# Substitutions in a minibinder against a nuclear transport factor 2 family protein

Our target was a nuclear transport factor 2 family protein from Actinomycetota.

Target sequence: MHPDPRRRGLHEGVRNRARLAGPAAEPDRRGHRRDHARRDRALVRAVVGKRLDHIRSYYAALNTGDPDEVARHFTEDAVHYYTRLGPHEGARTIGEHTKLAVENLDGQWQIANGIEEGDQAVIEWSMTWRDPKTGERRLDRGTEWFLFRDGLIAEVRAYFHGGRRNRSGDLIGFDHKGRGHTVLE

Starting binder: MLSKRFKSLDEAYNALVEVAREEFGEDFARKFSRSVDRLSRETIAAGFSFLKQYGGDASLERLD

In silico complex, binder last:
Amino acid sequence: MHPDPRRRGLHEGVRNRARLAGPAAEPDRRGHRRDHARRDRALVRAVVGKRLDHIRSYYAALNTGDPDEVARHFTEDAVHYYTRLGPHEGARTIGEHTKLAVENLDGQWQIANGIEEGDQAVIEWSMTWRDPKTGERRLDRGTEWFLFRDGLIAEVRAYFHGGRRNRSGDLIGFDHKGRGHTVLE
Amino acid sequence: MLSKRFKSLDEAYNALVEVAREEFGEDFARKFSRSVDRLSRETIAAGFSFLKQYGGDASLERLD
């Protein structure tokens, strides 16, 4: 019986830099020292990618309801896919749908978090709105995959639970409020 | 794609407004119709997508 030399994986110096979790993820339980601690955490989290910055700008544009502001974040031929709908083809159509949602539903969108790598990004989002038939406040939730081309959004794939036919966008058993996600009051 | 289903933009716009009225009532349909540019193919298409997302099952059936 002799040991298997392959079991030790003897290639020293192998470093997986893509797997390195930065110290920015260090947990912190400081509800009591706000200014200094929040500034430090905000600075670490602000070092995110330029794709997420572009997506934050896009989400700010959504909340204006201005179709031109929305459309300028996309390539002209961009496609936005939905879980239960056919796709929206073209930056202009994407922008016009947003306008209708703001004007007719009081739609407002939020980003809870996101990650990016290269020309791809993923976010978790929410949308508050009001059902015009019943007056009821509603909240949709989902994720969106983004593909970028030439610095603009070329494709979005929205996976979500929402719309008038769905009761709630909430994940069963997930503490949305405690995790910093938007909730209905 | 919209032109395959309707013979003109006017026909598509009128169908859109009628579905909105049936789904949400006359007051909503009046407001919604003003938010949709009847001369814009893209805006009318967005209107149908809006009704598919936020309307009931009848909205989907009435598009034809």

Every structure and binding effect here was predicted by a model, and none was measured in an experiment.

## Binder helix 2 and the end of helix 3

The first mutant changed binder serine 35 to tyrosine. In helix 2, this serine hydrogen-bonded to target Asn104 and made a backbone hydrogen bond to target Lys99. With this mutant, predicted binding was greatly diminished. The model could not place the binder reliably, perhaps because a ring did not fit where a small polar group had been. The starting design remained the parent, our best design so far.

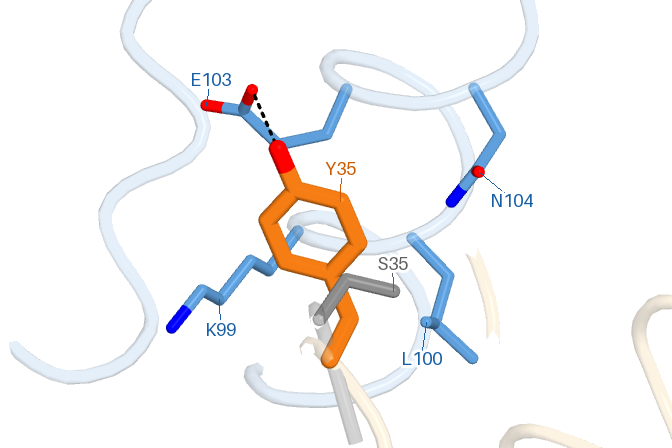
Binder serine 35 to tyrosine, with the old side chain gray, the new one orange, and target Lys99, Leu100, Glu103 and Asn104 blue. Each close-up shows one of several predicted models, with close polar atoms joined by dashes; the text goes by what most predictions agree on, which may be fewer bonds.

Next came binder lysine 52 to arginine, in helix 3, where the lysine only grazed target Leu85. Predicted binding after this substitution was about the same, and the parent stayed. Arginine grazed Leu85 too, so one long, positive side chain apparently stood in for another.

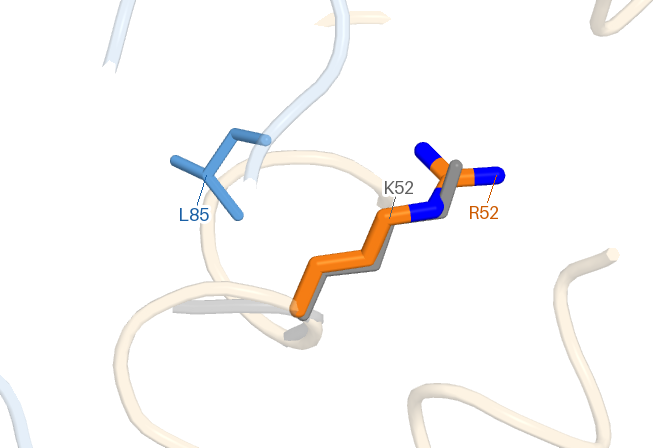
Binder lysine 52 to arginine, beside target Leu85.

In the loop after helix 3, a mutant changed binder glycine 55 to tyrosine. The glycine had lightly touched target Arg164 and Arg165. Against the target, this variant was predicted to perform worse than the parent. The tyrosine only brushed Arg164, and although helix 2 gained contacts, the salt bridges from binder Glu23 to target Arg164 and binder Asp57 to target Arg165 disappeared. The loop may have needed glycine's flexibility.

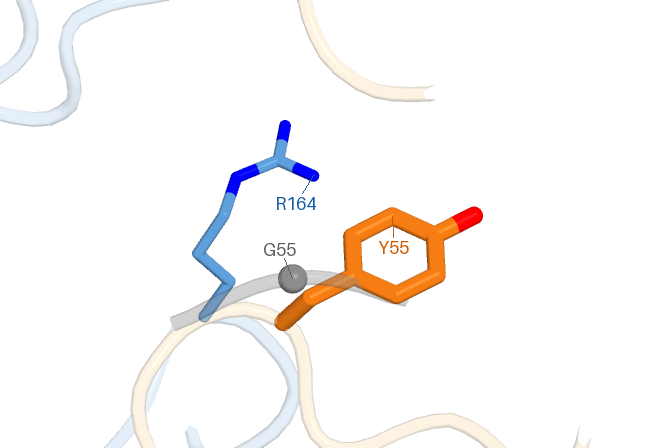
Binder glycine 55 to tyrosine, beside target Arg164.

Then came binder glutamine 53 to serine. From helix 3, the glutamine rested against target Leu85 and hydrogen-bonded to target His97. With serine introduced, what we saw was looser predicted binding. Only faint contacts remained at this position, probably because serine, though also polar, was too short to reach His97 properly.

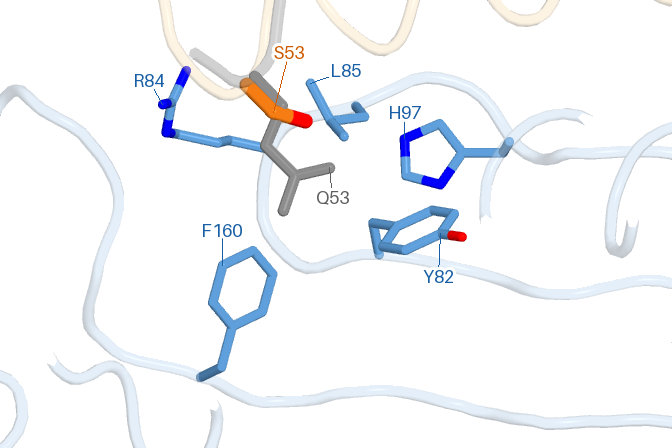
Binder glutamine 53 to serine, with target residues including Leu85, His97 and Phe160.

Back in helix 2, the substitution was binder serine 35 to tryptophan, replacing the hydrogen-bonding partner of target Lys99 and Asn104. This variant showed far poorer predicted binding. No dependable bound arrangement emerged, just as with tyrosine, which suggested that the site had little room for an aromatic ring.

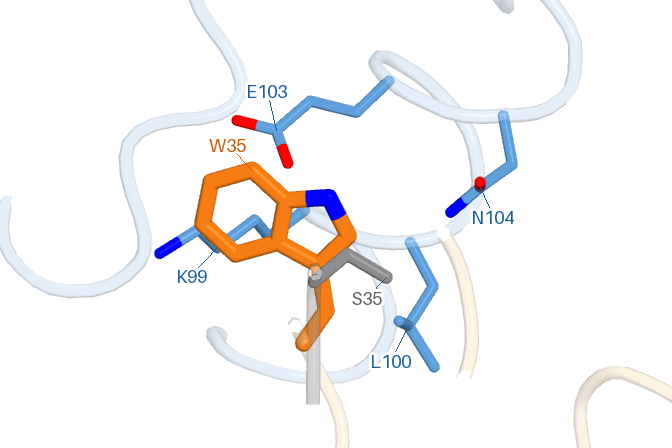
Binder serine 35 to tryptophan, with target Lys99, Leu100, Glu103 and Asn104.

## The binder's aromatic contacts and their surroundings

The next mutant took binder tyrosine 54 to phenylalanine, removing the hydroxyl from a helix 3 ring that lay against target Leu105, Trp129 and Gly163. In the model, target binding was roughly preserved, and the parent was kept. Phenylalanine still met Leu105 and Trp129 and also reached target Met127, so the ring seemed to matter more than its hydroxyl.

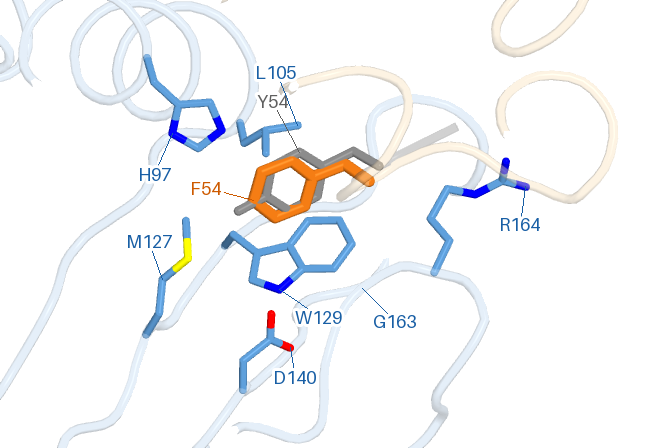
Binder tyrosine 54 to phenylalanine, with target residues including Leu105, Met127 and Trp129.

In helix 2, we came to binder phenylalanine 28 to aspartate. The ring had leaned on target Asn104 and Pro132. Computed binding after this substitution was weaker. Aspartate kept the Pro132 contact but lost Asn104, which binder Phe32 now touched. A short, charged group was probably a poor replacement for a broad nonpolar surface.

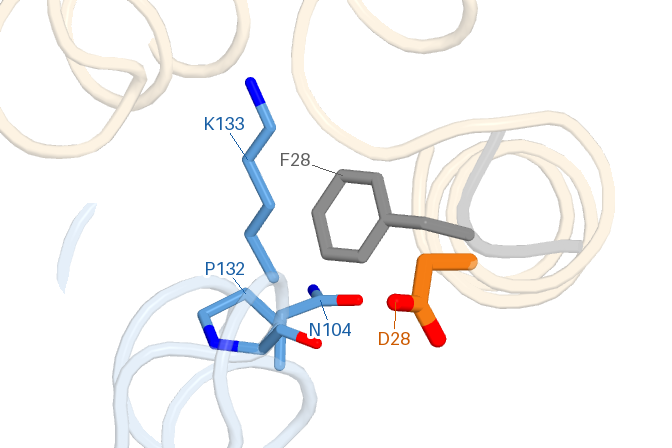
Binder phenylalanine 28 to aspartate, with target Asn104, Pro132 and Lys133.

Another mutant changed binder phenylalanine 28 to tyrosine, adding a hydroxyl to that same ring beside target Asn104 and Pro132. This variant was predicted to perform far worse than the parent. The model found no convincing placement, so there were no contacts to explain why tyrosine fared even worse than aspartate. One possibility was a snug site that tolerated polarity poorly and extra length even less.

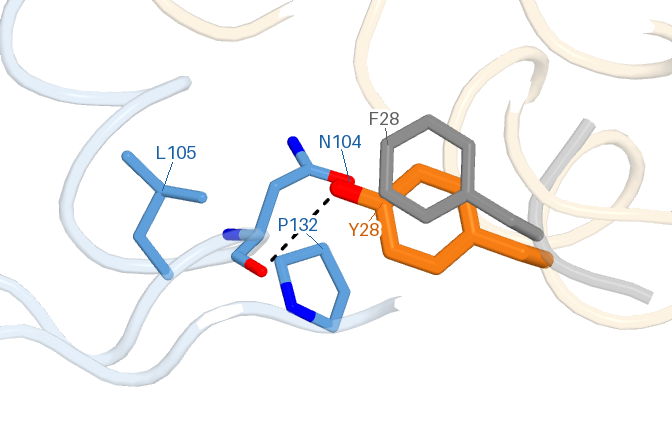
Binder phenylalanine 28 to tyrosine, with target Asn104, Leu105 and Pro132.

Then came binder alanine 46 to phenylalanine, where helix 3 sat against target Glu96 and His97. Introducing the ring gave us looser modelled binding. It touched target Thr93 and Glu96 but no longer His97, and binder Ser35 lost its backbone hydrogen bond to target Lys99. The added bulk may have shifted the binder on the target helix.

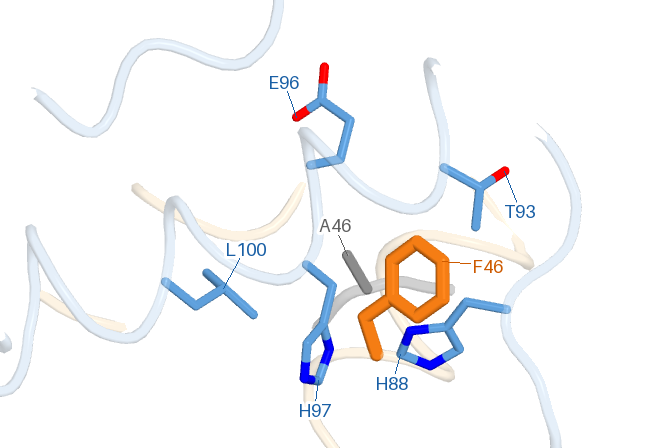
Binder alanine 46 to phenylalanine, with target residues including Thr93, Glu96 and His97.

The following substitution, binder lysine 52 to alanine, shortened the side chain that skimmed target Leu85. The variant showed poorer predicted binding. Alanine still skimmed Leu85, while binder Phe32 gained contact with target Leu100 and binder Asp57 lost its salt bridge to target Arg165. Since arginine had been tolerated here, length or positive charge may have helped indirectly.

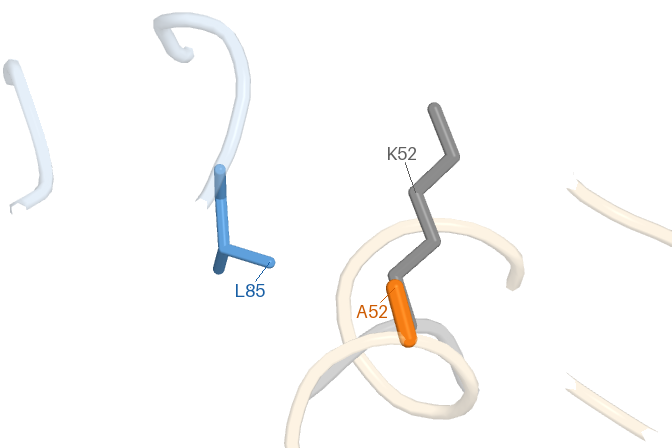
Binder lysine 52 to alanine, beside target Leu85.

In helix 4, a mutant changed binder aspartate 57 to proline, replacing the residue that formed that salt bridge with target Arg165. Predicted target binding was essentially preserved, and the parent stayed. Proline made only glancing contact with Arg165. The bridge therefore seemed dispensable, and its loss alone was unlikely to explain the earlier setbacks.

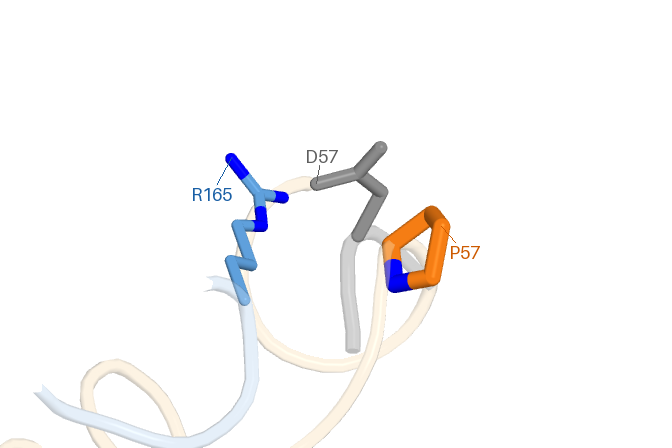
Binder aspartate 57 to proline, beside target Arg165.

Next was binder tyrosine 54 to glutamate, at the ring that met target Leu105, Trp129 and Gly163. Binding after this substitution was predicted to be much weaker. The model could not settle on a bound structure. Given that phenylalanine had served about as well as tyrosine, the likely trouble was losing the ring and putting a charge against a hydrophobic patch.

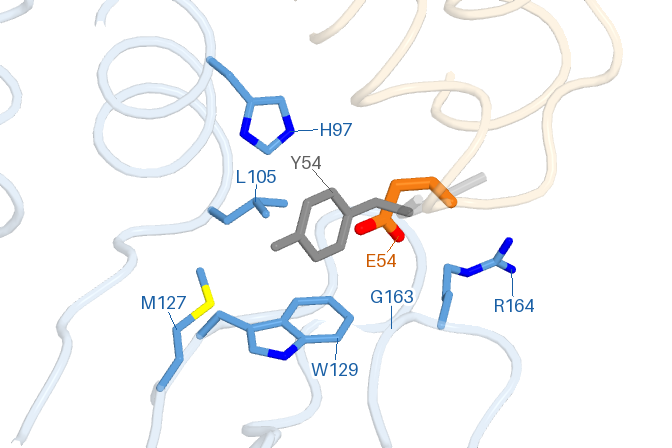
Binder tyrosine 54 to glutamate, laid onto the parent's pose, with target residues including Leu105, Met127 and Trp129.

## Along the target helix around Glu96 and Leu100

Earlier in helix 3, a mutant changed binder threonine 43 to serine. The threonine had both pressed against target Glu96 and hydrogen-bonded to it. Against the target, this variant was predicted to perform better, and it became the new parent. Serine stayed against Glu96 without the hydrogen bond, and binder Glu42 gained contact with target Thr93. Removing a methyl group may have let the helices settle together more comfortably.

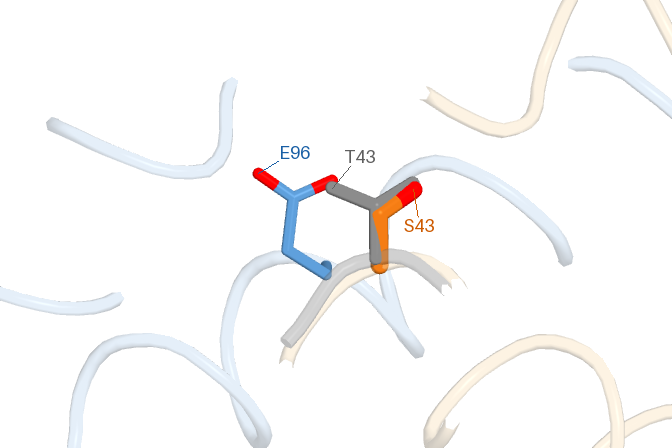
Binder threonine 43 to serine, beside target Glu96.

On that parent came binder phenylalanine 50 to arginine. In the starting design, this helix 3 ring nestled among target Leu100, Ala101, Asn104 and Leu105. With arginine introduced, we saw far looser predicted binding. No trustworthy complex emerged, plausibly because a charged group was costly to bury in such a largely nonpolar spot. Phenylalanine stayed.

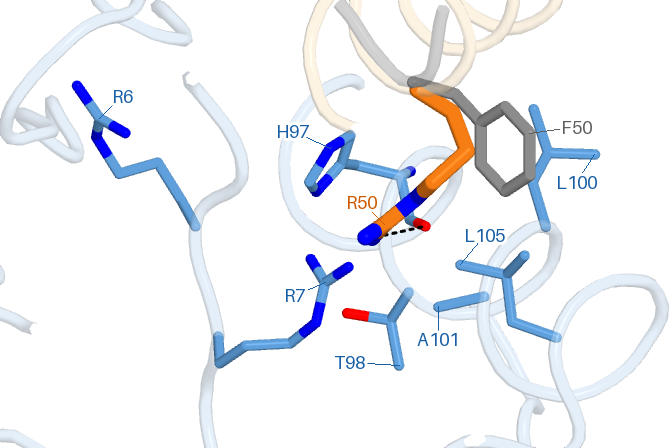
Binder phenylalanine 50 to arginine, with target residues including Leu100, Ala101 and Leu105.

A turn away, the substitution was binder glycine 47 to alanine, at a position just within reach of target Leu100. This variant showed better predicted binding and became the parent, carrying Ser43 with it. Alanine still hardly touched Leu100, and some contacts elsewhere faded, including that of binder Val36 with Leu100, so the contacts did not explain the gain. Alanine favors helices more than glycine does and may have steadied helix 3.

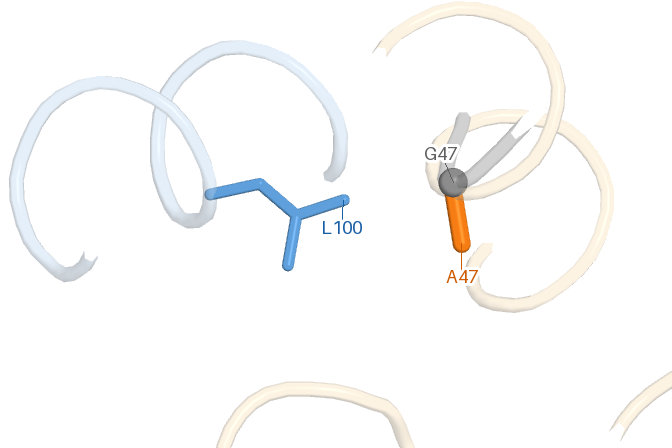
Binder glycine 47 to alanine, beside target Leu100.

In the loop after helix 2, a mutant changed binder valine 36 to leucine. In this parent, the valine only brushed target Leu100. Modelled target binding was diminished, and the substitution was dropped. Leucine found no consistent contact with the target. Binder Ser35 and Arg38 gained polar interactions with target Glu103, but Arg38 also approached the like-charged target Lys99, and binder Gln53 lost its hydrogen bond to target His97. The longer side chain may have rearranged the loop and unsettled the interface.

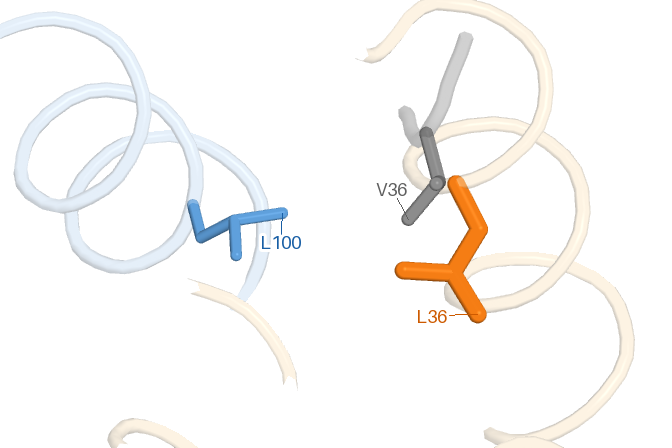
Binder valine 36 to leucine, beside target Leu100.

## The interface as a whole

The best design carried two binder substitutions, threonine 43 to serine and glycine 47 to alanine. Its predicted binding was far better than that of the starting design, and the model was confident in its interface.

Final binder: MLSKRFKSLDEAYNALVEVAREEFGEDFARKFSRSVDRLSRESIAAAFSFLKQYGGDASLERLD

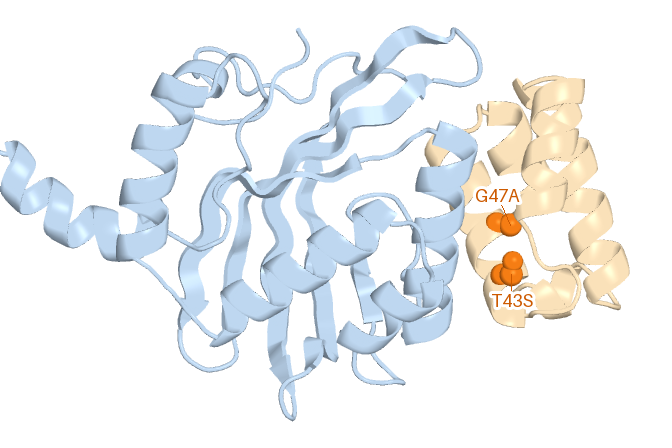
The whole final complex, with the target pale blue, the binder pale orange, and the side chains of binder Ser43 and Ala47 as orange spheres.

So what did this target want from a binder? The predictions favored an interface carried by aromatic rings: binder Phe50 against target Leu100, Asn104 and Leu105, binder Phe28 against target Asn104 and Pro132, and tyrosine or phenylalanine at binder position 54 against target Leu105 and Trp129. Around these, they favored polar side chains of suitable length, with the binder's small Ser35 bonding to target Asn104 and its longer Gln53 reaching target His97.

Where binder helix 3 faced the target helix, the preference was for small residues, with serine at 43 and alanine at 46 and 47. Binder position 52 did best with a long, positive side chain, while the salt bridge from 57 appeared optional. The things to avoid in the binder, according to the predictions, were charges in place of the three rings, a hydroxyl on Phe28, aromatic bulk at 35, 46 or 55, and leucine at 36.